The starting design is a 65-residue minibinder whose three helices lie across strands of its target, the inhibitor of cysteine peptidase from Armatimonas.

Target sequence: MQNKPRVITEADQGKEIKLRLGETFTIQLAANPTTGYSWYLLTGPAPWTPVSRKYVTDPHKPNLTGVGGKETFTFKAESVGGGFLRLLYLRGFEEKINTDKAFQVRIVVQK

Starting binder: MLTIEEIIKEFKKLLRYIKKNFGISDKEAKEILKNGEFFRIFFKQFLSSGLVKSSDFEEVLKELQ

The two are predicted to dock like this:
Amino acid sequence: MQNKPRVITEADQGKEIKLRLGETFTIQLAANPTTGYSWYLLTGPAPWTPVSRKYVTDPHKPNLTGVGGKETFTFKAESVGGGFLRLLYLRGFEEKINTDKAFQVRIVVQK
Amino acid sequence: MLTIEEIIKEFKKLLRYIKKNFGISDKEAKEILKNGEFFRIFFKQFLSSGLVKSSDFEEVLKELQ
């Protein structure tokens, strides 16, 4: 059976997500890096670890620039317990830090 | 070159944003900021561009205690 990895999006903002120990899961968030903004992970003690990060542009016409997409973070649930997964959508440009969006979910890992 | 005062002001603004949007204490906000991706990446980018010095990093860390 093909069970897809759990995918967490903006629709899950503020929710509690229950996972099994050893499960791989993703956070997919809208992003447009041509604006200089990116999602940044805020880190504390957690029962999950980062695995990878990638950005995928949305479908668009060839040669079109400035198109947005999804920033995808992959994690693995590595121990039993709970913790918050938090990200900020912001940029550091010139002398300023500009903020746009915030995202958090509570991750609970169970055997 | 940015002054240390300007850098601290920007990080204080970011801390207020974190506290408001996540509903967490000042202590918790400082902890997750200084251990997070942005803090490390921000200083790397600003050091490489000559906008800050390595000694400025230590002063910002004192503000995040």

The binder's first helix runs along target K96 to Q104 and reaches L42, R86 and L88. The second sits by target L42, T43 and R86, and the third covers target Y40, L41 and L90. All structures are computed, and each change in binding is a model's estimate for that variant, not a measurement.

What happens with F to Y at position 11 and E to D at position 31? Binder F11 rests on target I97, while binder E31 grazes target T43. The pair is expected to hurt. Neither new residue keeps a steady target contact, and binder E37 loses its hydrogen bonds to target L41. The added hydroxyl may suit this nonpolar spot poorly, though either substitution could be responsible.

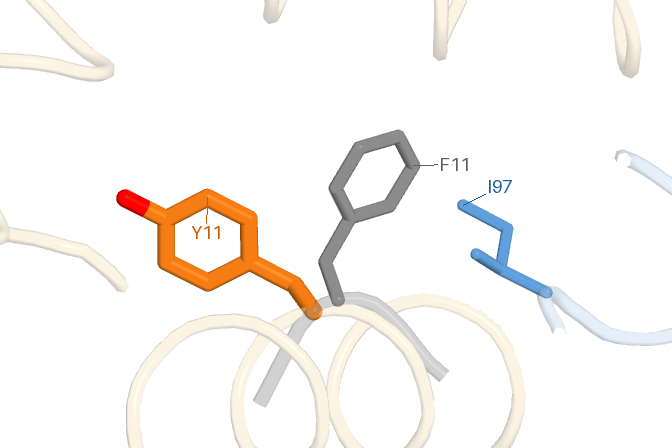
F to Y at position 11 by target I97, with the old side chain gray, the new orange and the target blue. In every panel, a dashed line is a polar contact in that particular model; some don't hold up in repeat predictions, and the text doesn't count them.

What about F to I at position 11, replacing the same ring on target I97? Predicted binding holds level, and the starting design stays. Isoleucine only brushes target I97, while binder K13 gains a hydrogen bond to that residue's backbone. The ring itself seems dispensable.

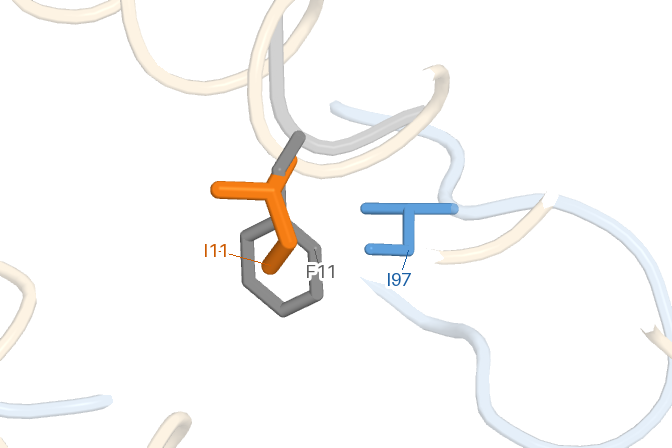
F to I at position 11, beside target I97.

How do I to W at position 18 and L to Y at position 51 fare? Binder I18 touches target L42 and L88; binder L51 has no lasting contact. Together they are expected to hurt. Tryptophan reaches both leucines and tyrosine finds no partner, but binder E37 loses target L41. The bulky indole may disturb the neighboring fit.

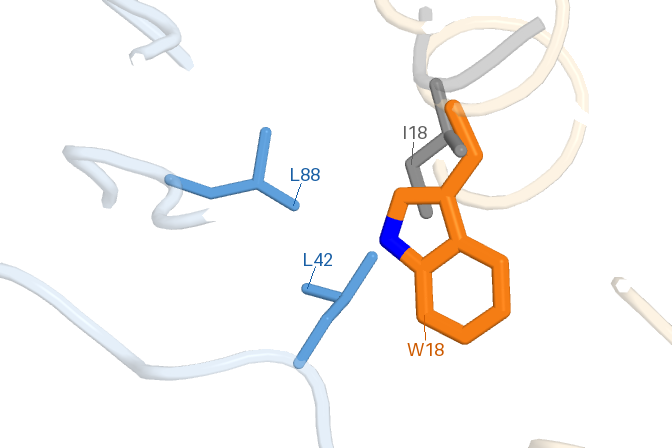
I to W at position 18, with target L42 and L88.

What follows from I to V at position 18, F to V at position 38 and Q to N at position 65? Binder I18 meets target L42 and L88, binder F38 covers target Y40, L90 and I97, and binder Q65 is off the interface. No net change is expected, so none is kept. The valines give up target L42 and I97 respectively, while binder L14 gains target L90 and binder F42 gains target Y40, perhaps compensating.

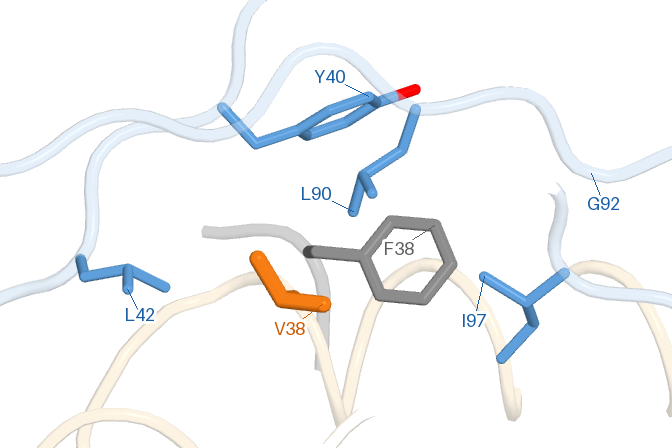
F to V at position 38, among target Y40, L90 and I97.

What does F to N at position 22 do? Binder F22, on the first helix, nestles among target L42, R86, L88, A102, F103 and Q104. This is expected to hurt badly. The binder can no longer be placed reliably, probably because a small polar amide cannot replace a ring on this largely nonpolar patch.

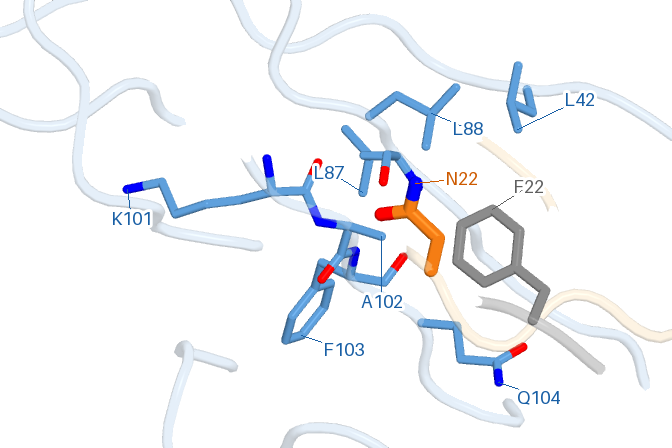
F to N at position 22, overlaid on the earlier pose near target L42, L88 and F103.

What if F to R at position 11, E to D at position 37 and F to Y at position 42 come together? Both phenylalanines touch target I97. Binder E37 lies on target Y40, hydrogen-bonds to target L41 and forms a salt bridge with target R53. The combination is expected to hurt. No dependable pose emerges, so contacts cannot explain why; added polarity near target I97 is one possibility.

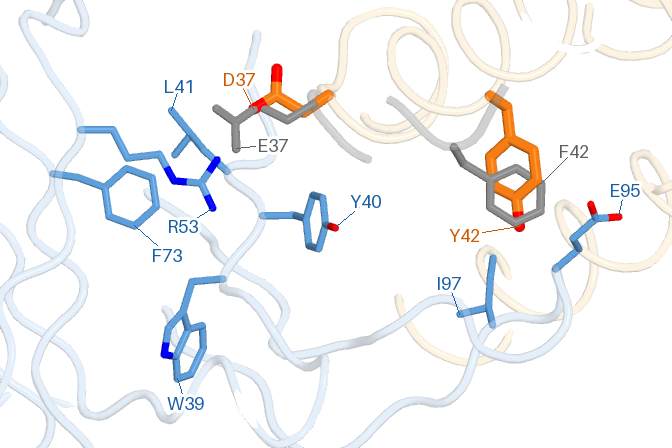
E to D at position 37 and F to Y at position 42, with target Y40, L41, R53 and I97.

How does F to L at position 22 affect the ring's site between target L42 and Q104? It is expected to hurt. Leucine retains target R86, A102 and Q104, adding a backbone hydrogen bond to the last, but misses target L42, L88 and F103. It costs less than asparagine, suggesting that both nonpolar character and size matter.

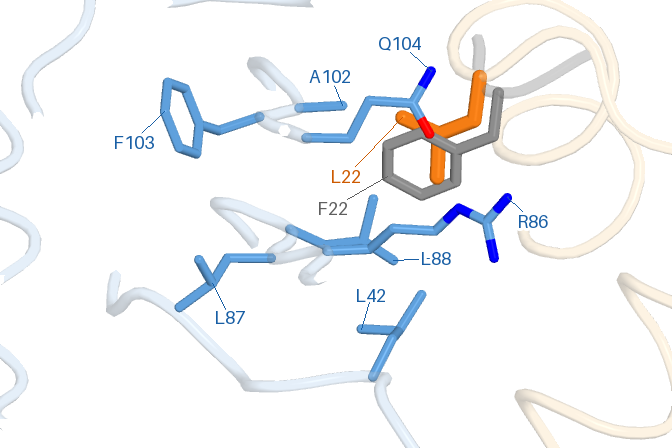
F to L at position 22, among target L42, R86, L88 and Q104.

And F to V at position 38 alone, removing the ring from target Y40, L90 and I97? This is expected to help, and it becomes the best design so far. Valine touches target Y40 and L42, and binder F42 gains target Y40, L90 and G92, although binder E37 loses target L41. The smaller residue likely lets its neighbor settle in, a benefit that its earlier companion substitutions apparently masked.

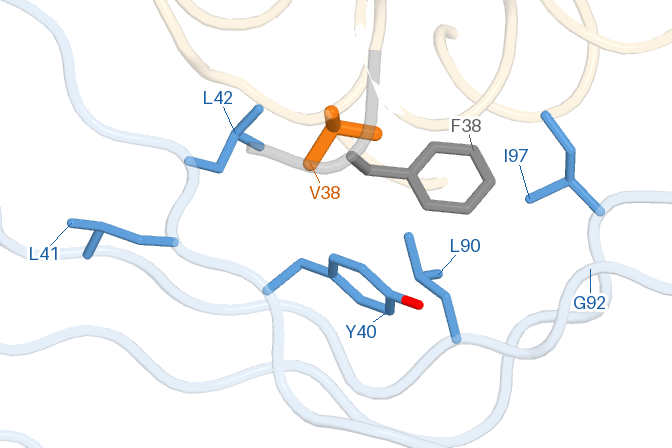
F to V at position 38, with target Y40, L42, L90 and G92.

What comes of E to R at position 10 with I to T at position 41? Binder E10 forms a salt bridge with target K96 and a hydrogen bond to the target I97 backbone; binder I41 leans on target Y40. These are expected to hurt. Threonine keeps its partner, but arginine merely skims target E95. Losing the glutamate's bonds may contribute, as may threonine's smaller nonpolar surface.

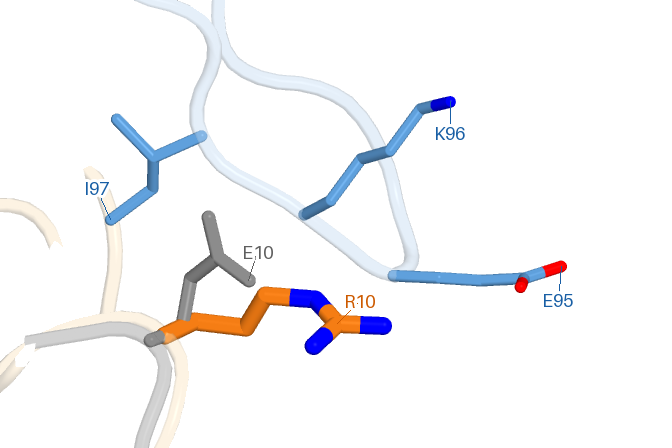
E to R at position 10, beside target E95, K96 and I97.

Where do I to N at position 32 and F to Y at position 46 lead? In the best design so far, binder I32 touches target L42, and binder F46 touches target E95 and I97. The pair is expected to help, and both are carried forward. Asparagine keeps target L42 and hydrogen-bonds to target R86, tyrosine bonds to the target E95 backbone, and binder E37 regains its backbone bond with target L41. Either new polar group could account for the gain, since each finds a partner.

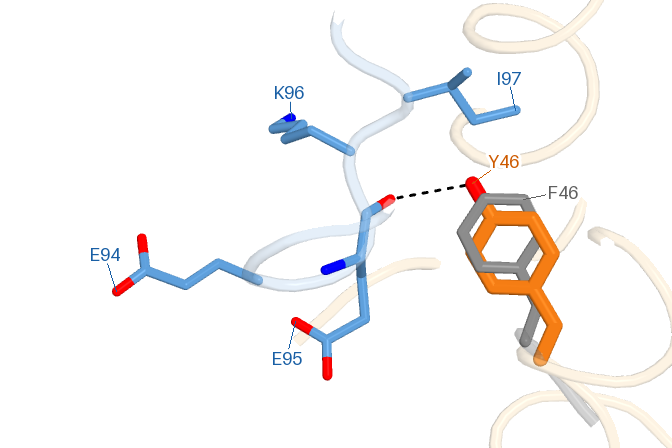
F to Y at position 46, near target E95 and I97.

What about F to S at position 11, N to M at position 21 and Y to A at position 46? The old residues contact target I97, A102 and E95, respectively. This trial is expected to hurt a great deal. Methionine stays on target A102, but serine and alanine lose hold of the target. Removing two rings at once probably strips support from target E95 and I97.

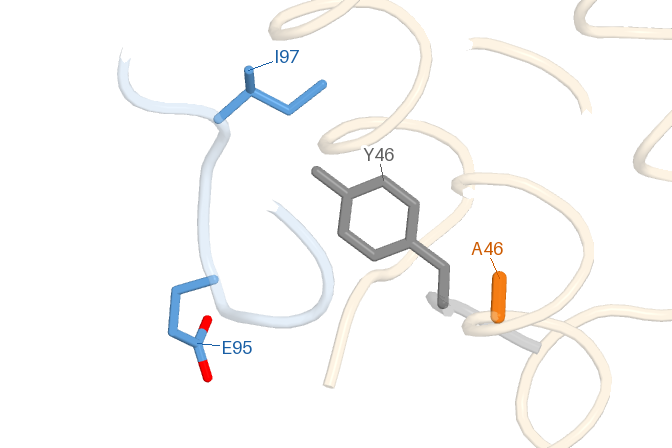
Y to A at position 46, with target E95 and I97.

How does the design take Y to R at position 17 and N to V at position 32? Binder Y17 lies against target L88 and T99 and hydrogen-bonds to the backbone of target D100 and K101; binder N32 touches target L42 and bonds to target R86. The change is expected to hurt severely. Arginine keeps only target T99, and valine only target L42. Lost ring packing and lost hydrogen bonds may both contribute.

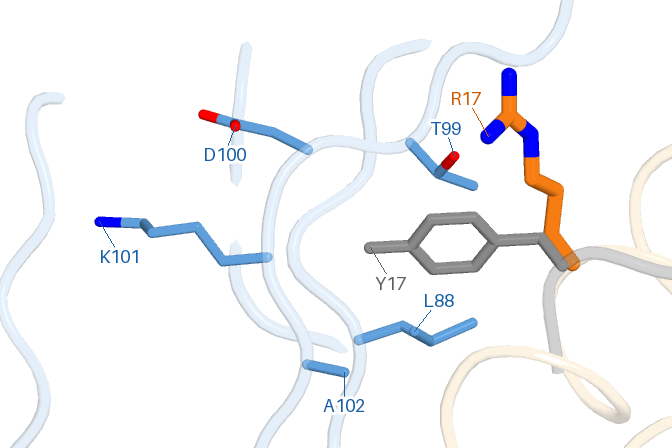
Y to R at position 17, near target L88, T99, D100 and K101.

What results from L to Y at position 14 with F to D at position 22? Binder L14 touches target I97, and binder F22 fills the patch around target L88. These are expected to hurt greatly. The binder shifts: tyrosine meets target L42 and L88, aspartate touches target F84 and pairs with target R86, and binder E10 loses its bonds. The new salt bridge seems a poor trade for the ring, though tyrosine may also drive the shift.

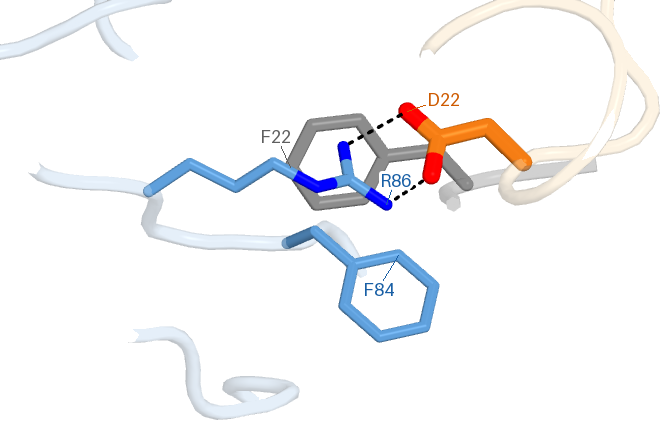
F to D at position 22 by target F84 and R86, with the earlier binder overlaid on the variant's pose.

What of F to I at position 11, E to D at position 37 and L to F at position 51? Binder F11 touches target I97, binder E37 engages target Y40, L41 and R53, and binder L51 now reaches target E95. The set is expected to hurt. Binder positions 11 and 51 lose contact, as does binder Y46. Aspartate holds target L41 but drops the salt bridge, plausibly because it is one carbon shorter.

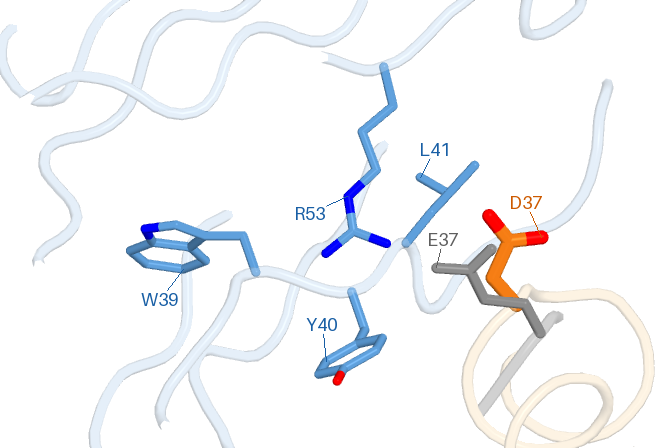
E to D at position 37, with target Y40, L41 and R53.

What happens with D to K at position 26, L to E at position 47 and S to K at position 49? None of the old residues, on the second and third helices, steadily touches the target. The trio is expected to help and joins the best design so far. Only binder K49 reaches the target, just grazing its E95. Contacts do not explain the gain, though charge attraction or helix stability might.

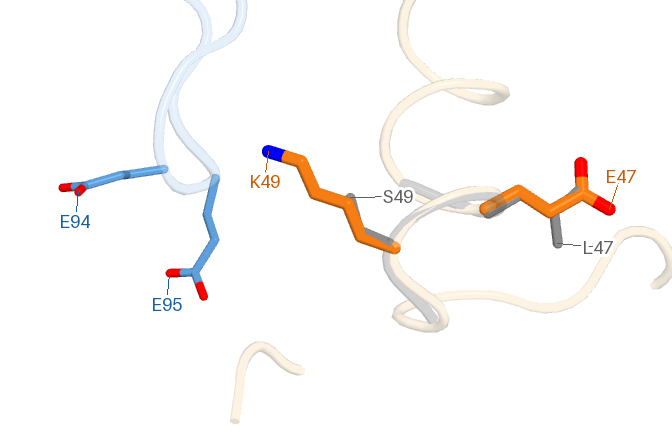
S to K at position 49 and L to E at position 47, with target E94 and E95.

How do E to K at position 10 and Y to W at position 17 compare? Binder E10 bonds with target K96 and I97, while binder Y17 meets target L88, T99 and D100. They are expected neither to help nor to hurt overall, and are left behind. Lysine forms a salt bridge with target E95, and tryptophan spreads over target L88 and T99 through A102. New contacts appear to balance those lost.

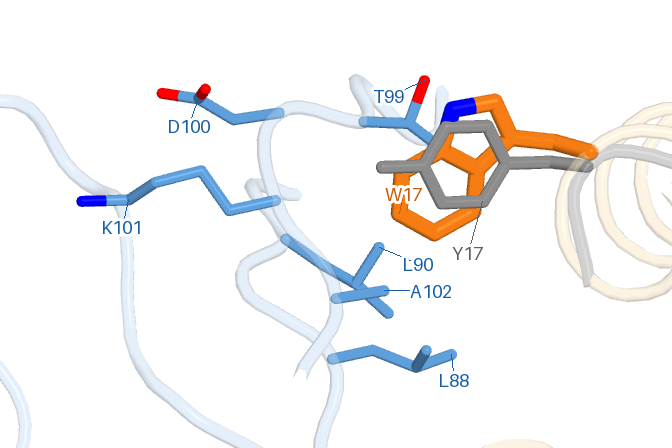
Y to W at position 17, among target L88, T99 and A102.

What does N to V at position 21 change, where the asparagine rests on target A102? Binding is expected to stay much the same, so binder N21 remains. Valine makes the same contact, suggesting that the amide adds little.

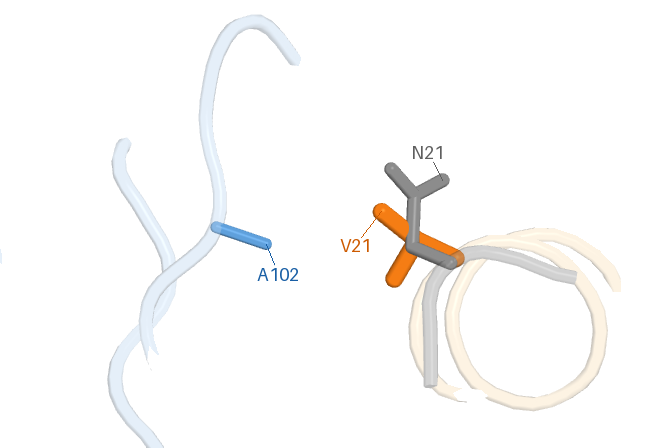
N to V at position 21, beside target A102.

And N to Y at position 35 with F to L at position 42? Binder N35 brushes target G44, while binder F42 spans target Y40, L90, G92 and I97. The pair is expected to hurt and is dropped. Tyrosine only skims target G44 and P45, leucine misses target Y40 and G92, and binder V38 loses a contact with target L90. Reduced coverage at position 42 is the likelier cause.

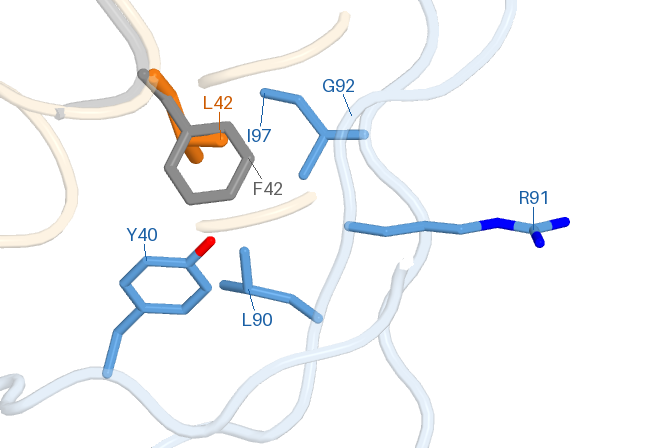
F to L at position 42, among target Y40, L90, G92 and I97.

The best design overall is: MLTIEEIIKEFKKLLRYIKKNFGISKKEAKENLKNGEVFRIFFKQYESKGLVKSSDFEEVLKELQ

It carries K26, N32, V38, Y46, E47 and K49, and is predicted to bind far better than the start, with a confidently modelled interface.

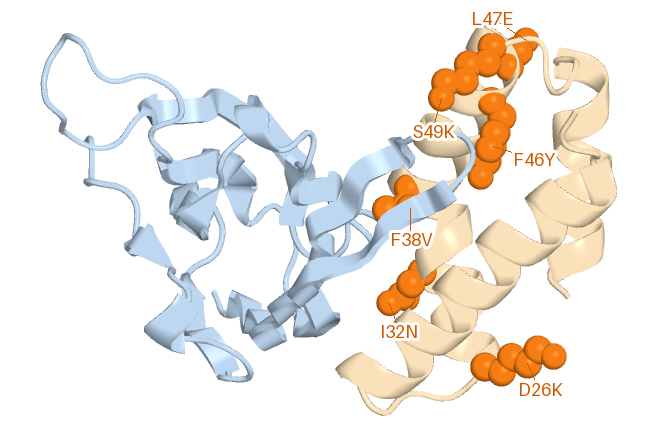
The final complex, with the target pale blue, the binder pale orange and the substituted side chains as orange spheres.

The predictions favor a binder that lays aromatic rings on the target's nonpolar strand surface. The clearest case is binder F22, near target L42, L88 and F103. Combined substitutions also point to an aromatic residue at position 17 and phenylalanine at 42, and a small valine at 38 helps on its own. Around this core, the favored design has glutamate at 37 reaching target R53, asparagine at 32 bonding to target R86, and tyrosine at 46 bonding to the target E95 backbone. Binder position 11 tolerates isoleucine, and 21 valine. The predictions argue against smaller or polar residues at 22 and, less certainly, against polar groups at 11, extra bulk at 18, a shorter acid at 37, and removing the rings at 17, 42 or 46.